Student: The target is a LysR family transcriptional regulator from Paenibacillus.

Target sequence: MGDIRFGMNKAQIELIVRISEEGSFSKAGGKLNMTQPAVSRAVAAIETELNTVLILRNRKNKLVFTELGELILISFRNILSEFTKIEEFVAAKR

Starting nanobody, numbered sequentially along the chain: QVQLVETGGGLVQPGGSLRLSCTASGFTISKYIMTWYRQAPGKQRELVAVITSKSGLTNYTDSVRGRFTISRDNTKNMVYLQMNSLKPEDTAVYYCNVNRRSSWGQGTQVTVSS

Predicted structure:
Amino acid sequence: MGDIRFGMNKAQIELIVRISEEGSFSKAGGKLNMTQPAVSRAVAAIETELNTVLILRNRKNKLVFTELGELILISFRNILSEFTKIEEFVAAKR
Amino acid sequence: QVQLVETGGGLVQPGGSLRLSCTASGFTISKYIMTWYRQAPGKQRELVAVITSKSGLTNYTDSVRGRFTISRDNTKNMVYLQMNSLKPEDTAVYYCNVNRRSSWGQGTQVTVSS
């Protein structure tokens, strides 16, 4: 079996995208009602599921996305955009 | 002095094509992730395309996938965005950026209108 299948949900994707917007685990956690340890565990779980590292800290201790993380981040934003379209279709009925 | 200068924008009809160029000076792009962003009037700046440094892998926001192609020429220290099948909603100022830095150049205006 050559396929890779991911067991991820919308909330996990939202977390990664929010971290990219806020620049910190603590701020992203605040926006999602999660403690920083819970955010850290959730990120680790996502990285395990994807079998890759998405987020590092640079020499100035700032969060940076890896090269693969930047590719995946665009895809995550696209997925969230599709969820928004579905919600809009349901709400509009037109 | 590190500079990114975007060129190639202009006025084009729907369905048309443009090729944007990004000339880097003061550093070599070869080891850096390069991105294109765009900002339409009254909207937030949005990611359009990314190209990695080592493998040259690319990704795109869905609204441009299949129509736009990001590429790089490390020997010329340039990044490109080929834009085909242009639509009015592609109207924006386009910016290139290195490793998603917070400092931005002037950008190049793309206007898609009949």

All structures and binding changes here are computational predictions, based on a model's assessment of each variant's interface rather than on measurement.

How does K54N+N59L, in the binder's CDR2, fare?

Tutor: It ranks worse than the starting design, which stays the baseline. Lys54 only grazes the target's Glu67, but Asn59 hydrogen-bonds to the target's Ser75 and Leu71 backbone. A leucine side chain cannot make those bonds, a plausible cost, though the mutant has no reliable pose to confirm it.

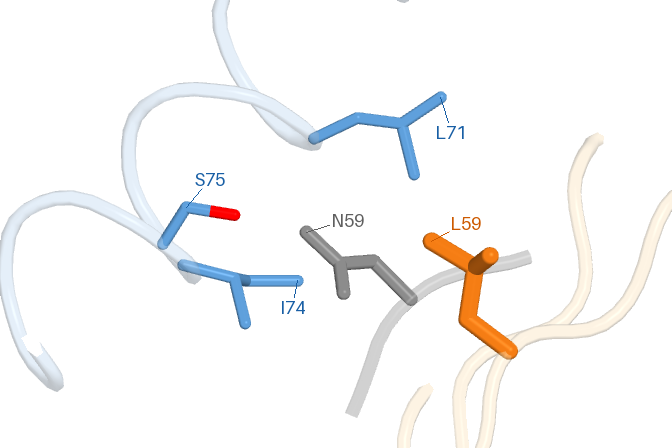
N59L near the target's Leu71, Ile74 and Ser75, with the old side chain gray, the new one orange and target residues blue. Dashes in these pictures mark polar contacts in a single prediction; only those that persist from model to model count as bonds in the text.

Student: What about I33K+S53Y?

Tutor: This is a poorer predicted binder. Our Ile33, in CDR1, rests against the target's Glu67 and Glu70, while our Ser53 hydrogen-bonds to Glu67. Lysine might seem suited to those acids, but the model cannot place this mutant with confidence, and either mutation could be responsible.

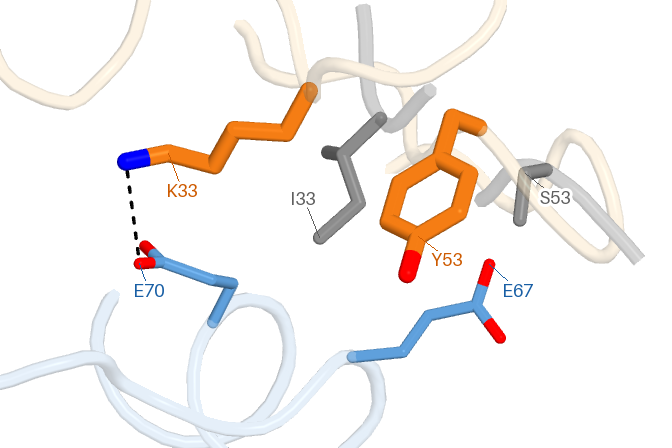
I33K+S53Y beside the target's Glu67 and Glu70.

Student: And I33P+V50T?

Tutor: Predicted affinity falls. Proline may distort CDR1, and threonine adds a polar hydroxyl where our Val50, in CDR2, meets the target's hydrophobic Ile74. Both explanations are inferences, since the pose is uncertain.

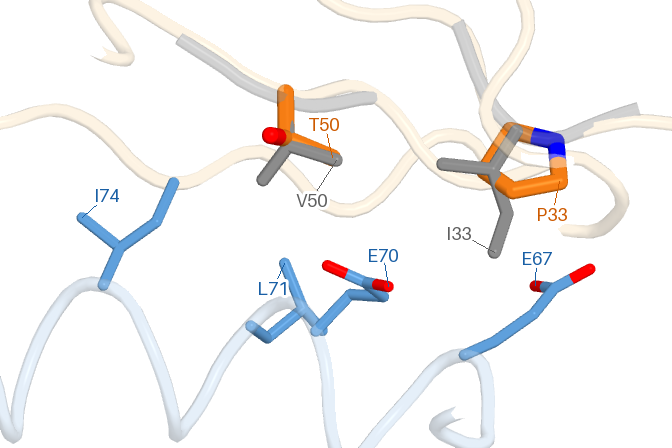
I33P+V50T laid onto the earlier pose, with the target's Glu67, Glu70, Leu71 and Ile74.

Student: What does I33H+V50L do at the same positions?

Tutor: It comes out far ahead in the prediction and becomes the baseline. Our His33 still lies against the target's Glu67 and Glu70, now offering a polar ring, and our Leu50 meets Ile74 with a longer hydrophobic side chain. Hydrogen bonding to Glu67 shifts from our Ser53 to Ser55, and our Asn99 gains a bond to Glu70. The pair may seat the loops better, but neither mutation can be credited alone.

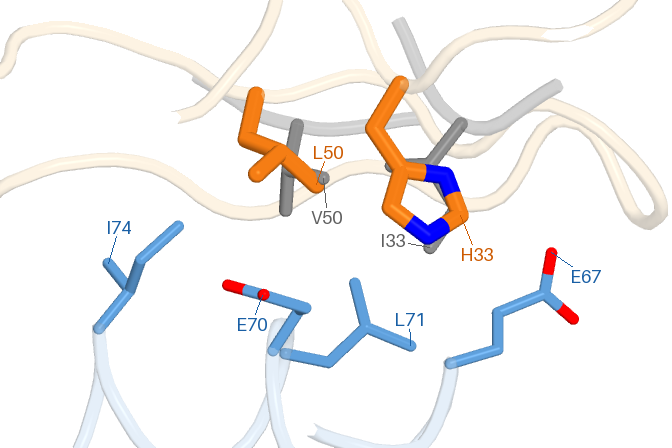
I33H+V50L with the target's Glu67, Glu70, Leu71 and Ile74.

Student: With those carried forward, how does T52Q+S55G do?

Tutor: It is predicted to be very damaging. In the baseline's CDR2, Thr52 and Ser55 both hydrogen-bond to the target's Glu67, and Thr52 also touches Leu71. Glycine removes a hydroxyl and glutamine may be too long, though no dependable pose emerges.

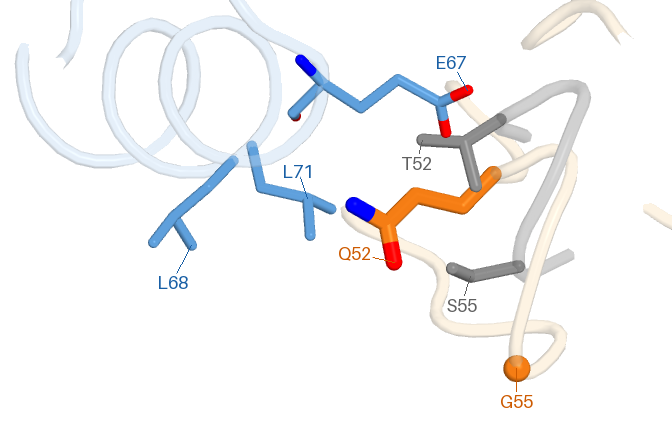
T52Q+S55G near the target's Glu67, Leu68 and Leu71.

Student: What happens with H33K+L57M?

Tutor: The mutant ranks far worse. In CDR2, our Met57 touches the target's Leu71 just as leucine does. Our Lys33 keeps histidine's contact with Glu70 but loses Glu67, whose hydrogen bonds move from our Thr52 and Ser55 back to Ser53. That suggests a positive charge is no substitute for the ring's fit, although methionine may contribute too.

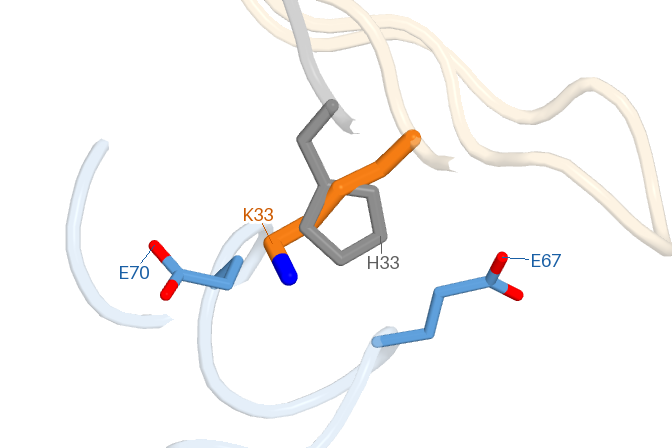
H33K beside the target's Glu67 and Glu70.

Student: How about L50S+S55R?

Tutor: Predicted affinity drops sharply, and the binder's placement becomes unclear. Serine at 50 gives up the hydrophobic bulk facing the target's Ile74. Arginine at 55 complements the target's Glu67 in charge, but may not fit where a small serine bonds to it.

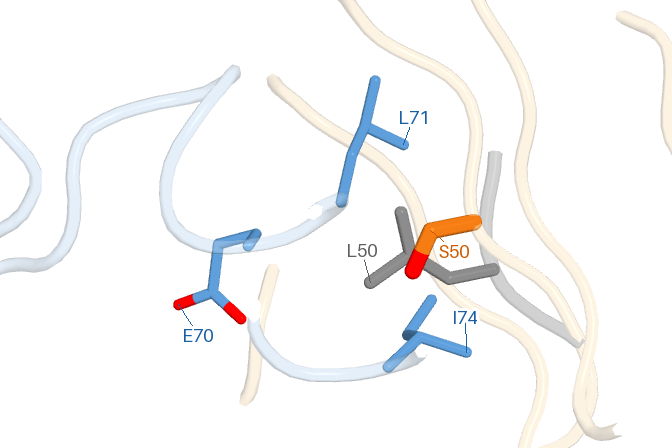
L50S with the target's Glu70, Leu71 and Ile74.

Student: And H33D+S55T?

Tutor: It falls far behind in the prediction, without a trustworthy pose. Aspartate would put a negative charge where our His33 meets the target's Glu67 and Glu70, so repulsion is a reasonable guess. Threonine retains the hydroxyl our Ser55 offers Glu67, but this pair cannot tell us whether its extra methyl is acceptable.

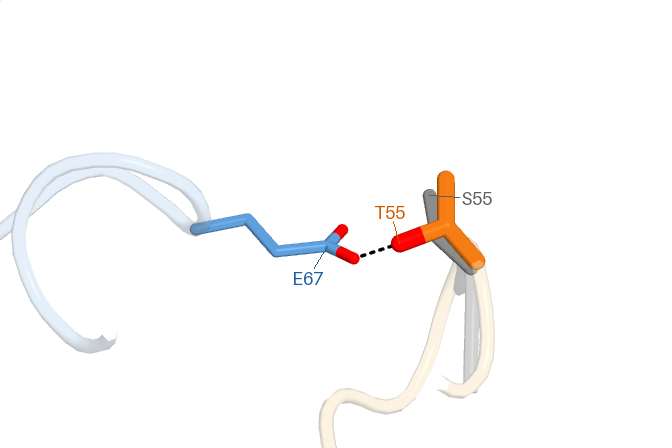
S55T next to the target's Glu67.

Student: What does S53D+N99R give?

Tutor: It is predicted to be tolerated, ranking about level, so the baseline stays. In CDR3, our Arg99 replaces asparagine's hydrogen bond to the target's Glu70 with a salt bridge, and our Arg100 gains a bond to Ser20. However, Arg99 sits near the target's positive Arg77. Our Asp53 brings like charge toward Glu67, which serine only brushes, and our Lys54 loses its backbone bond to that glutamate. Gains and costs may cancel.

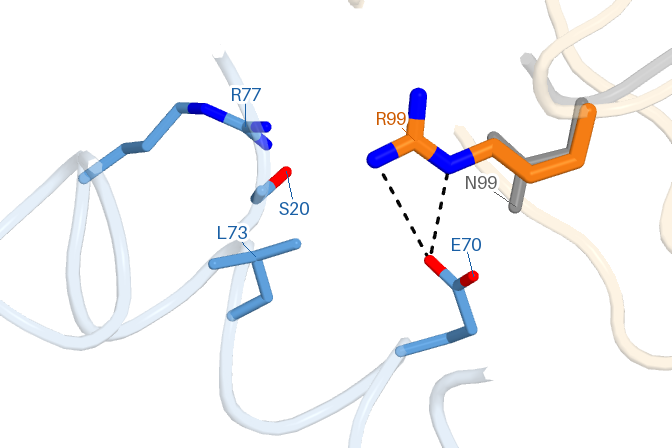
N99R among the target's Ser20, Glu70, Leu73 and Arg77.

Student: How does T52R+S55N compare?

Tutor: It is a much poorer predicted binder. The small hydroxyl side chains that bond to the target's Glu67 both give way to larger ones. Arginine and asparagine can donate hydrogen bonds, so I suspect shape is the trouble, but the pose is too uncertain to say.

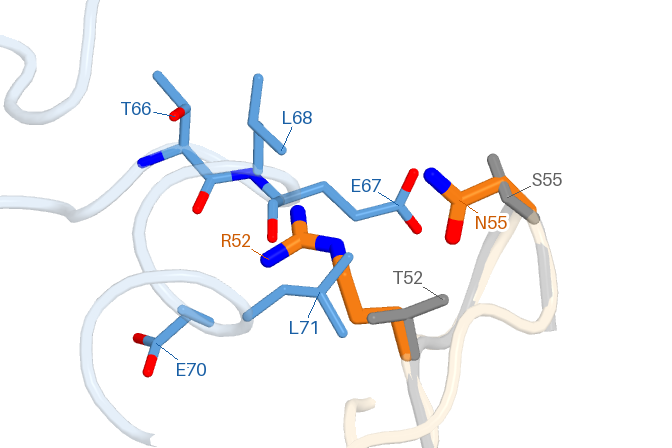
T52R+S55N laid onto the earlier pose, near the target's Glu67, Glu70 and Leu71.

Student: What about L57Q+N99H?

Tutor: This is predicted to be advantageous and becomes the baseline. Our Gln57 keeps leucine's contact with the target's Leu71, so that position can evidently be polar. Our His99 hydrogen-bonds to Glu70, as asparagine does, and also lies against it. Our Arg100 is no longer close to the target's Arg77, while our Thr52 loses its bond to Glu67. Added contact and less repulsion could explain the gain, but the mutations' shares are unknown.

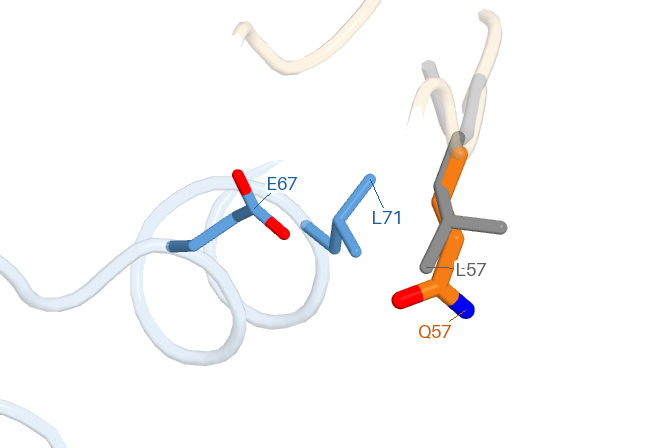
L57Q with the target's Glu67 and Leu71.

Student: Building on that, how does H33W+S53G fare?

Tutor: It ranks far worse, and the model settles on no convincing arrangement. Tryptophan may be too large for the place our His33 occupies against the target's Glu67 and Glu70. Our Ser53 makes little contact, but glycine there could loosen CDR2.

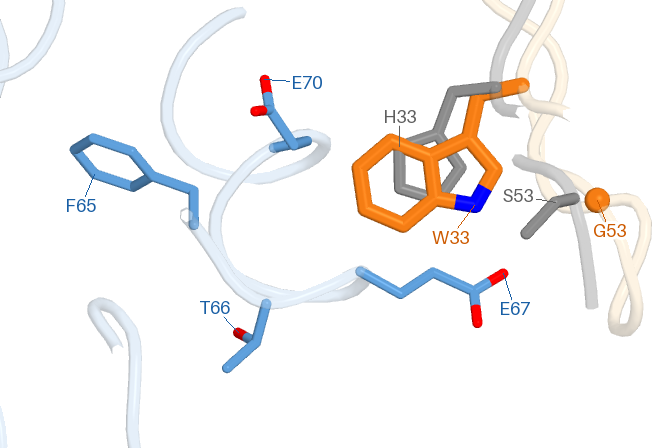
H33W+S53G near the target's Phe65, Thr66, Glu67 and Glu70.

Student: And Q57K+R100E?

Tutor: Predicted affinity falls steeply. Our Lys57 preserves the contact with the target's Leu71, but Glu100 loses arginine's salt bridge to Glu70 and merely skims the target's Val64. The charge reversal is the likelier cause, and our Thr52 regaining its bond to Glu67 does not compensate.

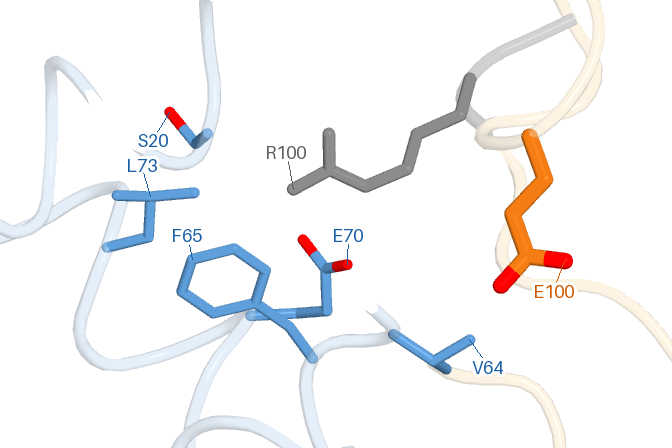
R100E with the target's Ser20, Val64, Phe65, Glu70 and Leu73.

Student: What is the result for T52N+S55H?

Tutor: The pair is predicted to be highly damaging. Our Asn52 hardly reaches the target's Glu67 and Leu71, which threonine sits against, and our His55 loses serine's hydrogen bonds to Glu67. Our Ser53 and Lys54 pick up contacts with that glutamate, apparently poor replacements, and our Arg100 again approaches the target's Arg77.

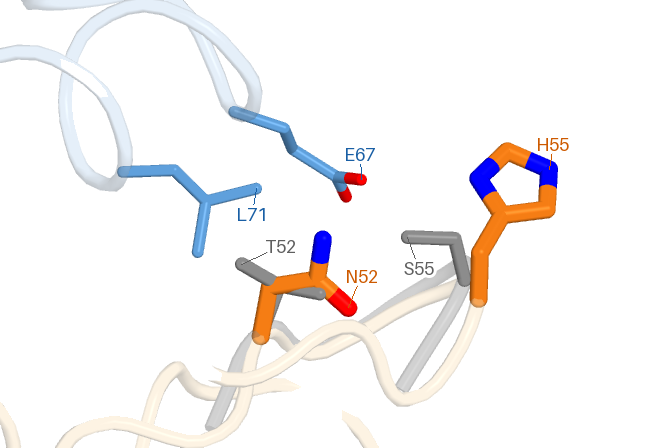
T52N+S55H beside the target's Glu67 and Leu71.

Student: How does T52Q+N59Y do?

Tutor: It comes out far behind in the prediction. Glutamine lengthens the side chain facing the target's Glu67 and Leu71, while tyrosine puts a large ring where our Asn59 bonds to Ser75 and the Leu71 backbone. Crowding is plausible, but there is no reliable pose to show it.

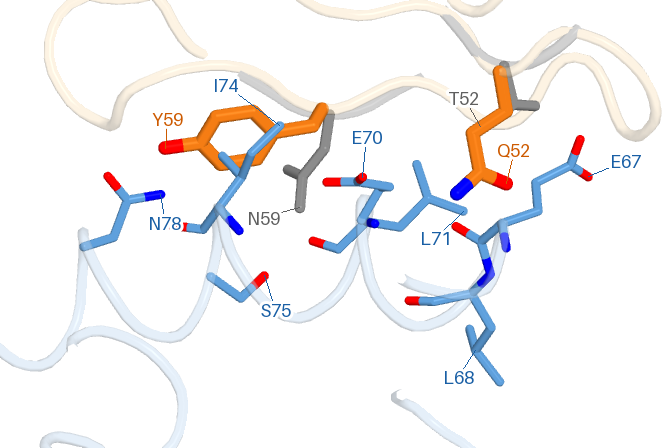
T52Q+N59Y laid onto the earlier pose, with the target's Glu67, Leu71, Ile74 and Ser75.

Student: What about L50I+N59Q, which keeps the chemistry similar?

Tutor: The mutant ranks far worse. Our Ile50 makes only glancing contact with the target's Ile74, where leucine fits closely. Our Gln59 still bonds to Ser75 and touches Ile74, but loses the bond to the Leu71 backbone. Our Thr52 bonds to Glu67 again, without rescuing the result. Branching and length seem to matter even within one chemical class.

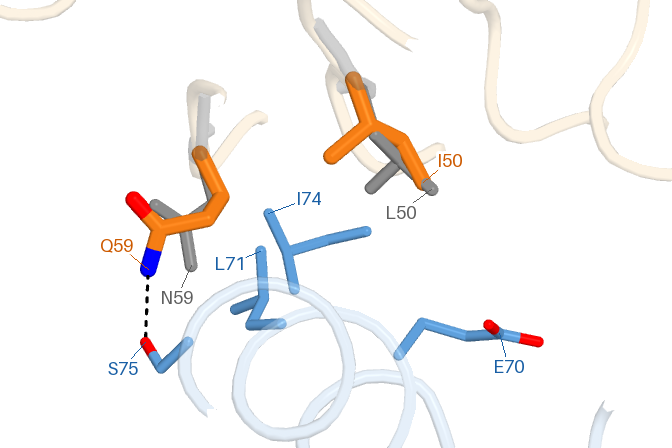
L50I+N59Q with the target's Glu70, Leu71, Ile74 and Ser75.

Student: And T52R+S53P?

Tutor: It is a far poorer predicted binder, with its placement unresolved. Arginine may overfill our Thr52's spot against the target's Glu67 and Leu71, and proline could bend CDR2 where our Ser53 lightly meets Glu67.

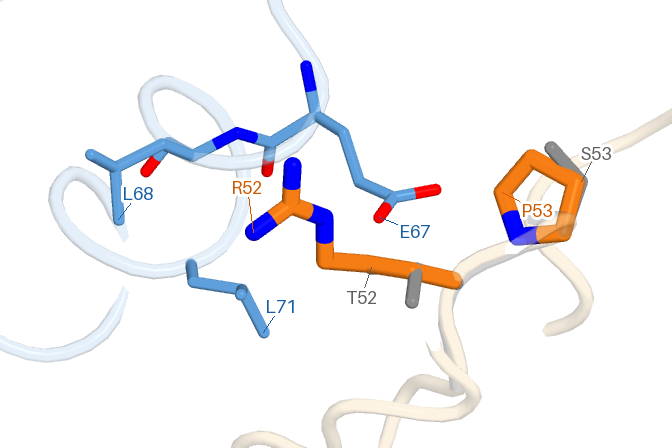
T52R+S53P laid onto the earlier pose, near the target's Glu67, Leu68 and Leu71.

Student: Which design is best overall?

Tutor: The one carrying I33H+V50L+L57Q+N99H. It ranks far better than the start, though its predicted interface is only moderately confident.

Its sequence is: QVQLVETGGGLVQPGGSLRLSCTASGFTISKYHMTWYRQAPGKQRELVALITSKSGQTNYTDSVRGRFTISRDNTKNMVYLQMNSLKPEDTAVYYCNVHRRSSWGQGTQVTVSS

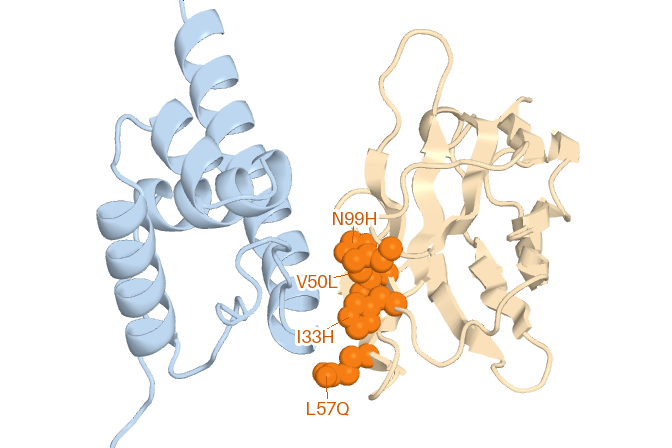
The whole final complex, target pale blue and binder pale orange, with side chains that differ from the start as orange spheres.

Student: So what does this target want from a binder?

Tutor: The predictions favor polar partners for its Glu67 and Glu70, and close hydrophobic contact with its Leu71 and Ile74. On the binder, that means histidine at 33 against both glutamates, compact Thr52 and Ser55 at Glu67, and His99 and Arg100 at Glu70. Leucine at 50 joins the framework's Leu47 against Ile74, while position 57 can meet Leu71 with a polar glutamine. A short amide at 59 reaches both Ser75 and the Leu71 backbone. The binder's Tyr60 backbone and Asp62 also bond to the target's Asn78, though neither is varied here.

The predictions argue against acids at binder positions 33 and 100, larger side chains at 52 and 55, smaller or beta-branched ones at 50, and replacing Asn59. Adding positive charge near the glutamates does not appear sufficient without a good fit. Because every mutant changes a pair of residues, each single-position preference remains an inference.